# Reading a Binding Surface: A Three-Part Minibinder on a Metallophosphoesterase

The surface at issue is a mostly greasy patch with a charged rim. At its heart an exposed strand offers both a backbone edge and large aromatic side chains. Beside it lie more nonpolar side chains, then a pair of basic residues, with an acidic residue at the opposite end. The target is a metallophosphoesterase from Mangrovimonas futianensis, possibly one domain of it; enzymes of this family typically use bound metal ions to cleave phosphate esters. The binder is an 89-residue minibinder.

Every structure and binding effect described here is computed, not measured, and whether any of these designs binds in reality is unknown.

Target sequence: MIEVWFTSDLHLGHKNILVYEKEARPFETVEEMNETLISNWNNTVRTSDIVFCLGDFAFGRSNVDLAARLNGRKRLVMGNHDVYNNNVYLQYFEKLFGAHFWKRCILT

Starting binder sequence: SIMFMVRPRPDDDDGLVEAFDEALKRMDGLPSEDFEELSSLLQALGRLMSKAERKRGDPEAVKRFERAAERMARALEKKGIKTTFELVN

Modelled complex:
């Protein structure tokens, strides 16, 4: 039996989020935040499970590669800050959605 | 990070994943008339998850998220897909 998970707005590697969301993300460094988010995900998601990540996965190209450390069969609904070429994400995500939605939203 | 689980009945695993994949194709502008409601709920759910995380401990943010999850369960049930939902912190 598989489980289907939804999560959003991980912001892996996003230093400034520690200032913007200090109460919700009480970490001293972005590295500490990343490790905690990865640990929480892997303690919850099994390798057979499916995860829909609902946007804003990672900031900085190299931080997309942290997806390799996350359990499960992953799909990404691309948010405004998921800006790299599709082939970067498809190394780790089975499916991508919303690339055209991001372009439509940037004007507002 | 807040996570939200949808557990399909054993017979319905493929149906659940297909329903979500089809709903998400709607966000890419592809034809998916039967999944427009689910697509709208997934977009709303993403925004509500972000808000609930930013406003941790705000009962109204959690309540709005829970109402969206219940609407998603009903939309899936209209397509013959029975699920249970569980919020996991």

The starting binder uses three elements. Its first strand, M3 to R7, runs along target residues V4 to F6, with backbone hydrogen bonds from F4 to F6 and from V6 to V4. Its first helix sets F20 and L24 over the target's F6, F52, V77 and F97, while D21 forms salt bridges with the target's R75 and K95. Its second helix brings L42, M49 and S50 to the target's F6, T7, S8 and D9.

Each design below changes the parent, meaning the best design so far. A swap is carried forward only when its design replaces the parent.

## 1. L45→Q and R54→V

Both positions lie on the binder's second helix. In the parent, L45 has no steady contact with the target, while R54 rests against the target's E21. The pair is predicted to weaken binding, so the parent stays. The model no longer places the binder with confidence, leaving no new contacts to read. One plausible factor is the loss of a positive charge near acidic E21, but the two swaps are not separated.

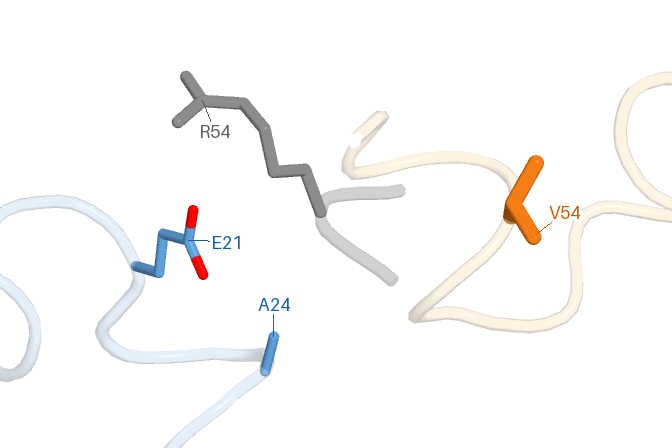
Binder swap R54→V near target residues E21 and A24, with the old side chain in gray, the new one in orange and the target in blue. The close-ups each come from a single predicted structure, whose polar contacts are dashed; the description keeps to bonds found in a majority of the models.

## 2. M3→H

M3 sits on the binder's first strand, among the target's W5, T7, T44 and V45. Histidine here is disfavored by the calculation, and the parent is kept. The binder's placement becomes uncertain, so H3 has no dependable contacts. Histidine is more polar than methionine, which probably suits this largely nonpolar pocket less well.

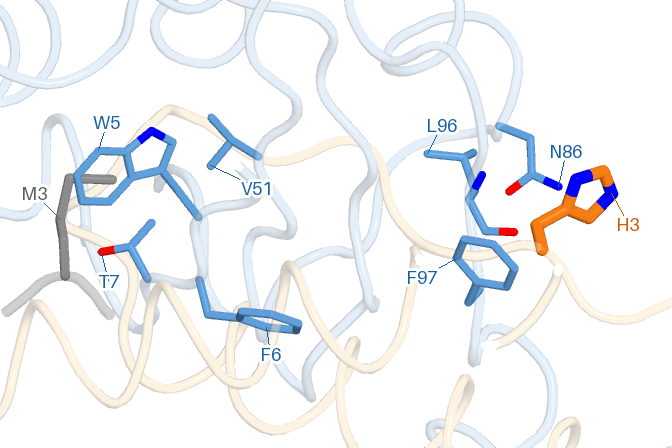
Binder swap M3→H, drawn with target residues W5, F6, T7, V51, N86, L96 and F97.

## 3. R7→E

R7, at the far end of the same strand, lies against the target's M1 and forms a salt bridge with its E3. Reversing the charge is predicted to weaken binding, and the parent remains in place. No reliable pose emerges for E7. The likely reason is simple: glutamate would put a negative charge near E3, where arginine supplies an attractive positive one.

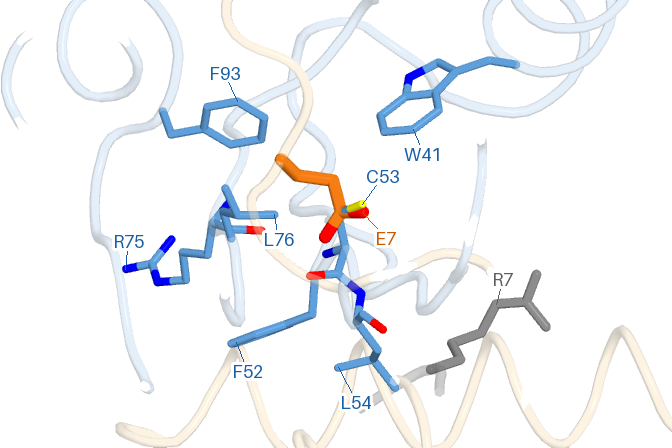
Binder swap R7→E, drawn with target residues W41, F52, C53, L54, R75, L76 and F93.

## 4. G46→S and S50→T

These swaps are one turn apart on the second helix. G46 makes only slight contact with the target's S8 and L54; S50 hydrogen-bonds to D9. Together they are predicted to leave binding about where it was, and the parent is not replaced. S46 now touches the target's W102, T50 keeps the bond to D9, and the binder's Q43 reaches C105. Threonine retains serine's hydroxyl, which may be why that bond survives.

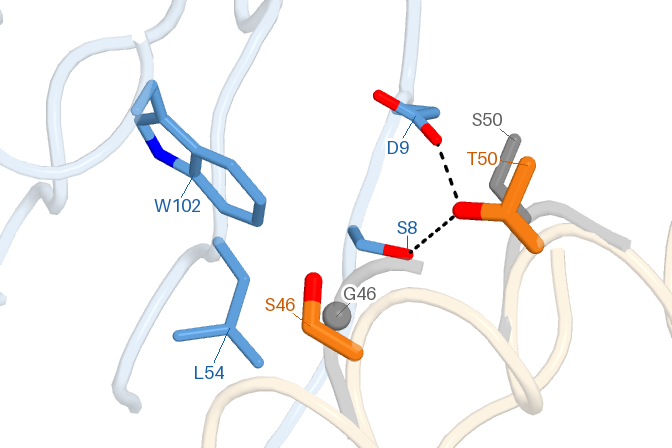
Binder swaps G46→S and S50→T, drawn with target residues S8, D9, L54 and W102.

## 5. F20→Y and D28→S

Both residues belong to the first helix. F20 is buried against the target's V4, F6 and F52, and the side chain of D28 hydrogen-bonds to the backbone of G98. The calculation disfavors the pair, and the parent carries on. It gives no trustworthy position for either new residue. Tyrosine adds a polar hydroxyl in a greasy setting, and serine removes a charge; either could contribute, and this design cannot say which matters.

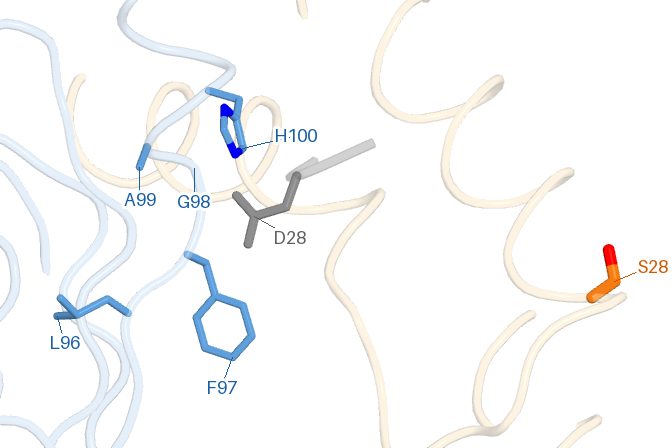
Binder swap D28→S, drawn with target residues L96, F97, G98, A99 and H100.

## 6. I2→S, L24→F and Q43→M

I2, in the loop before the first strand, gives a backbone hydrogen bond to the target's T7. L24, on the first helix, lies against F52, V77 and F97. Q43, on the second helix, only grazes F101. The three swaps together are predicted to strengthen binding, and this design becomes the parent.

S2 keeps the backbone bond to T7. F24 covers F52, V77 and F97 and also reaches F6 and L54, while M43 now meets V77. Elsewhere, M3 gains W41, and both G46, through its backbone, and S50 gain hydrogen bonds to S8. In exchange, L16 loses V4, and M49 loses F6 and S8. Larger nonpolar surface at positions 24 and 43 is a reasonable explanation, though no single swap can claim the gain.

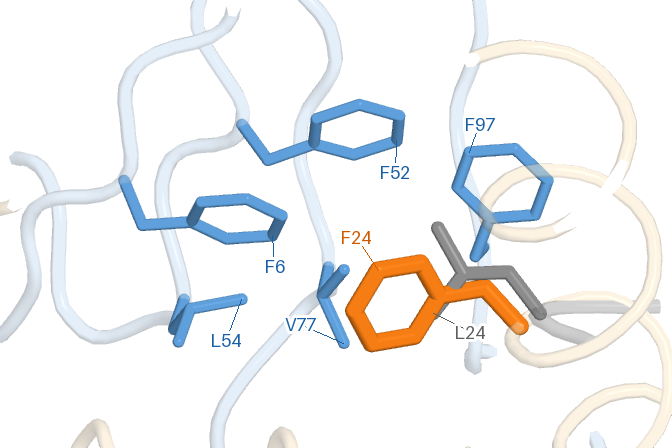
Binder swap L24→F, drawn with target residues F6, F52, L54, V77 and F97.

## 7. F20→M and D21→S

These neighbors on the first helix do different jobs. F20 fills the space by the target's V4, F6 and F52; D21 lies against F97 and R75 and makes salt bridges with R75 and K95. The double swap is predicted to weaken binding severely, and the parent holds. The binder is no longer confidently docked. Serine has no charge to offer the two basic residues, a probable cause, although the loss of the aromatic ring at position 20 may also count.

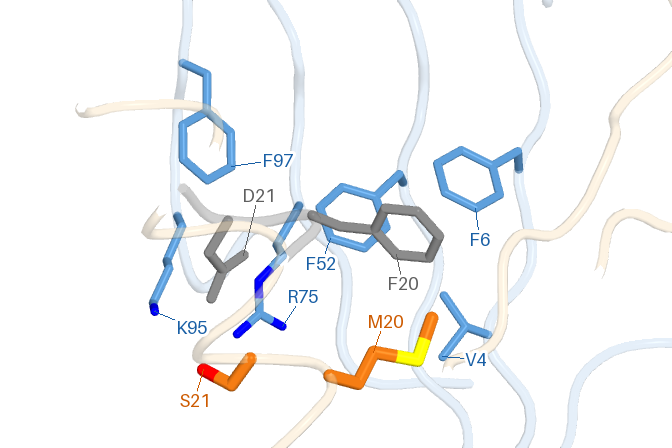
Binder swaps F20→M and D21→S, drawn with target residues V4, F6, F52, R75, K95 and F97.

## 8. M3→Q, V17→I and S50→A

M3 now sits among the target's W5, T7, W41, T44 and V45. V17, on the first helix, has only marginal contacts, including V4 and I50, and S50 hydrogen-bonds to S8 and D9. This trio is strongly disfavored by the calculation and is not carried forward. None of the three new residues has a dependable position. Glutamine brings polarity to a mostly nonpolar site and alanine lacks serine's hydroxyl, so both are suspects, but their shares are unknown.

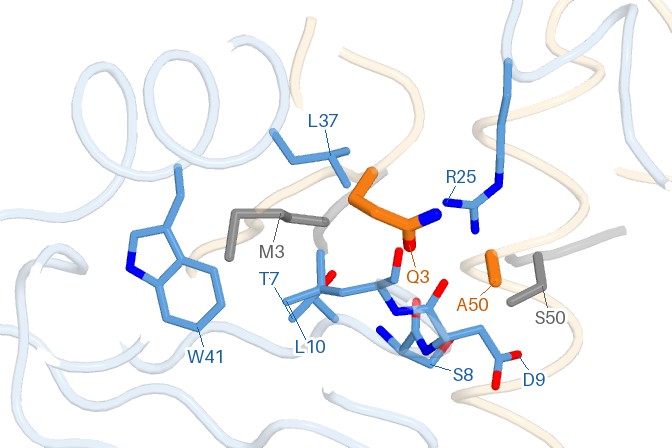
Binder swaps M3→Q and S50→A, drawn with target residues T7, S8, D9, L10, R25, L37 and W41.

## 9. S1→A, M5→E and D21→N

S1, at the start of the binder, hydrogen-bonds to the target's T7 and to the backbone of S8. M5, on the first strand, lies against E3 and W5, and D21 holds its salt bridges to R75 and K95. Binding is predicted to fall sharply with all three changed, so the parent is retained. The modelled interface cannot be trusted. Charge offers the clearest inference: E5 would sit near acidic E3, and N21 would give up the negative charge facing two basic residues. The design does not divide the blame.

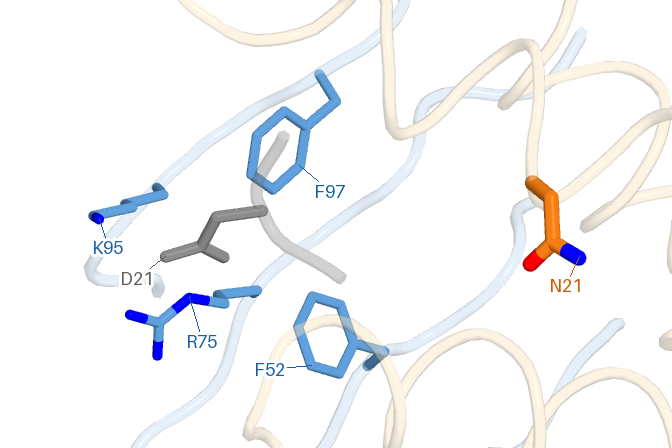
Binder swap D21→N, drawn with target residues F52, R75, K95 and F97.

## 10. D21→Y and G46→T

D21 again supplies the salt bridges to the target's R75 and K95, and G46 gives a backbone hydrogen bond to S8. Together, the swaps are predicted to cause a large loss of binding, and the parent stands. The computed pose is too uncertain to show what Y21 or T46 would touch. Tyrosine is larger than aspartate but normally uncharged, so the lost salt bridges are a likely factor; the added bulk at position 46 could be another.

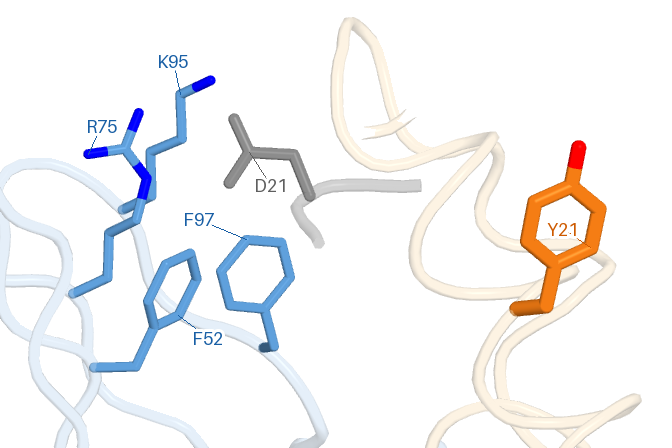
Binder swap D21→Y, drawn with target residues F52, R75, K95 and F97.

## 11. M5→R

M5 lies on the first strand against the target's E3 and W5. Arginine at this position is favored by the calculation, and the design becomes the new parent. R5 keeps both neighbors and adds a salt bridge with E3; on the first helix, K25 also comes to rest against F97. Because this swap stands alone, the gain belongs to it, and the new pairing of opposite charges is the likely reason.

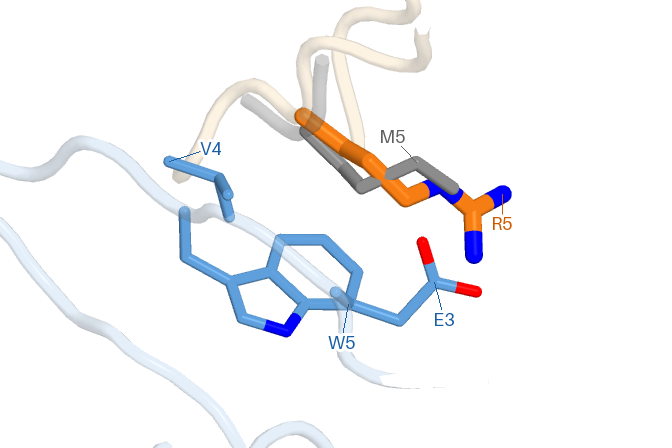
Binder swap M5→R, drawn with target residues E3, V4 and W5.

## 12. F20→Y, L42→M and M49→L

All three parent residues face the target with nonpolar side chains: F20 toward V4, F6 and F52, L42 toward F6, and M49 toward T7. The combination is predicted to weaken binding greatly, and the parent survives. Confidence in the docking is lost. Tyrosine's hydroxyl may sit poorly in the nonpolar site around F20, but the two subtler swaps on the second helix could also contribute.

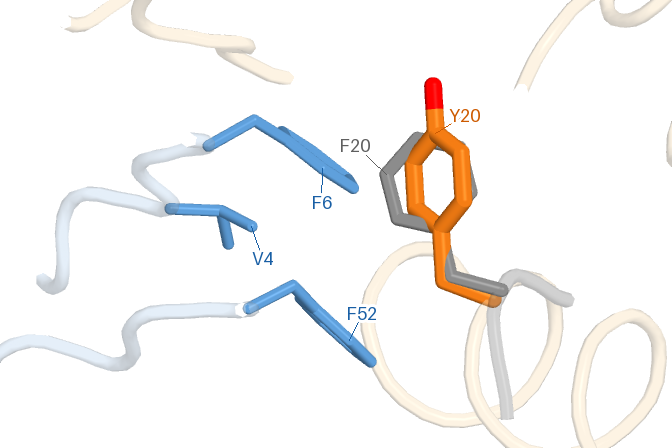
Binder swap F20→Y, drawn with target residues V4, F6 and F52.

## 13. F24→W

F24, on the first helix, touches the target's F6, F52, L54, V77 and F97. Tryptophan is strongly disfavored by the calculation, and the parent is unchanged. W24 has no settled position. Both residues are aromatic and largely nonpolar, so size is the more likely problem: the larger side chain may not fit in a site that phenylalanine already fills.

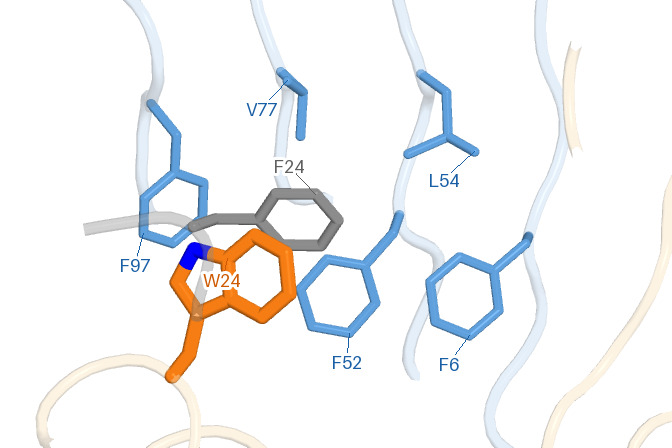
Binder swap F24→W, drawn with target residues F6, F52, L54, V77 and F97.

## 14. R26→A

R26 is on the first helix but has no steady contact with the target. Alanine is predicted to strengthen binding, and this design takes over as the parent. A26 makes no steady contact either, so the interface does not explain the improvement.

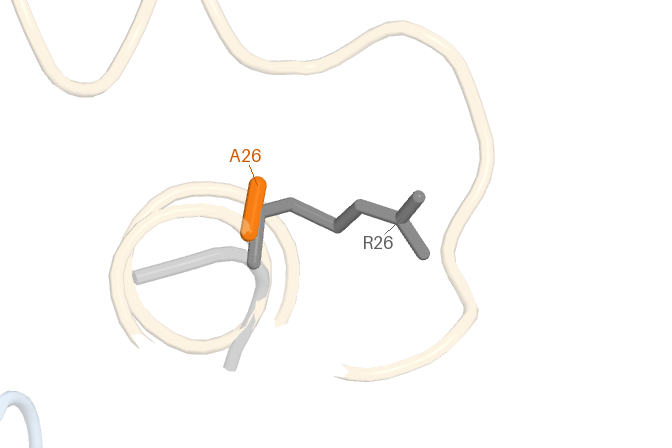
Binder swap R26→A, with no target residue close enough to be drawn.

## 15. M3→F and P31→A

M3 is surrounded by the target's W5, T7, W41, T44 and V45, while P31, in a loop, has no steady contact. The pair is predicted to improve binding, and the design becomes the parent. F3 keeps all five of M3's neighbors, A31 remains clear of the target, and S1 gains a backbone hydrogen bond to N40. An aromatic, nonpolar side chain plausibly suits the two tryptophans, but a contribution from P31→A cannot be excluded.

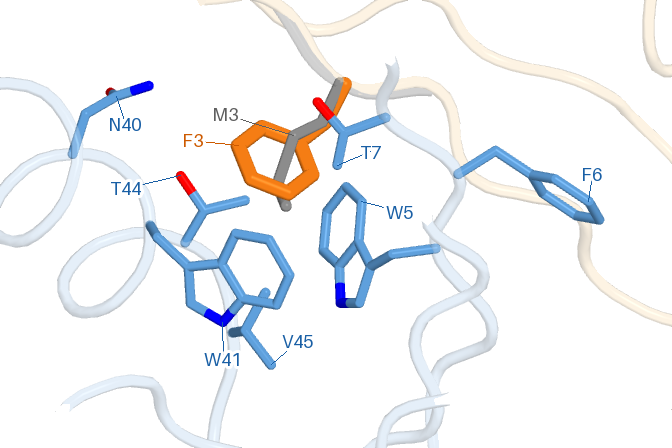
Binder swap M3→F, drawn with target residues W5, F6, T7, N40, W41, T44 and V45.

## 16. D28→P

D28, near the end of the first helix, hydrogen-bonds through its side chain to the backbone of the target's G98 and lies against G98 and H100. Proline is predicted to weaken binding severely, so the parent is kept. P28 sits against R104 instead. Its side chain cannot form the hydrogen bond that aspartate made, which probably accounts for part of the loss.

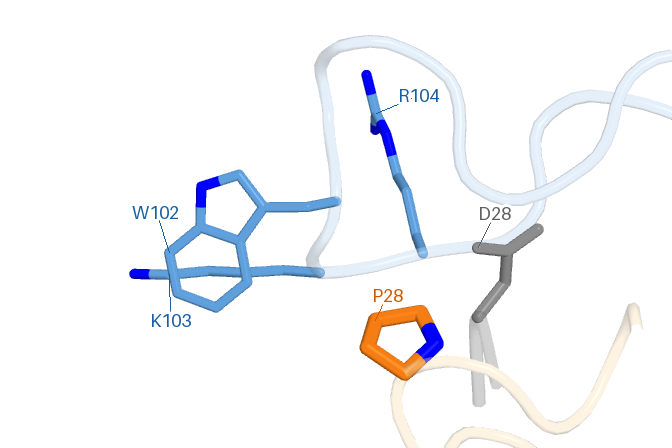
Binder swap D28→P, drawn with target residues W102, K103 and R104.

## The selected design

The best design overall is the one formed by M3→F and P31→A on top of the earlier gains. It also carries I2→S, M5→R, L24→F, R26→A and Q43→M, and is predicted to bind far more strongly than the starting binder.

Final binder sequence: SSFFRVRPRPDDDDGLVEAFDEAFKAMDGLASEDFEELSSLLMALGRLMSKAERKRGDPEAVKRFERAAERMARALEKKGIKTTFELVN

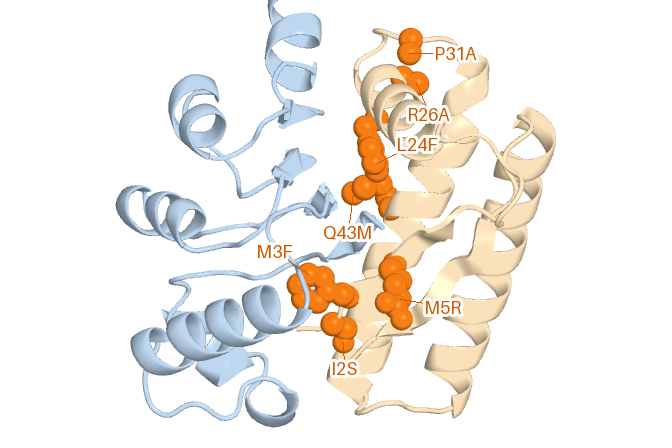
The whole final complex, with the target in pale blue, the binder in pale orange and the side chains that differ from the start as orange spheres.

## What this target wants from a binder

The predictions favor a nonpolar anchor at binder position 3, facing W5, W41 and V45. Histidine alone costs binding there, glutamine appears in a losing combination, and phenylalanine appears in a winning one. Positions 5 and 7 favor positive charge near the target's E3: arginine helps at 5, and glutamate hurts at 7.

On the first helix, phenylalanine is the best-supported choice at 20 and 24. Tryptophan at 24 is clearly disfavored, whereas the evidence against tyrosine or methionine at 20 comes only from combined swaps. Position 21 calls for an acid facing R75 and K95; serine, asparagine and tyrosine all fare badly, though always in company. At 28, aspartate is favored for its bond to G98, and proline is best avoided.

On the second helix, a hydroxyl at 50 looks useful beside S8 and D9, and a small residue at 46 seems prudent, but both lessons rest on combined swaps. Finally, R26→A is a reminder that a residue without target contacts can still affect the prediction, for reasons the interface does not reveal.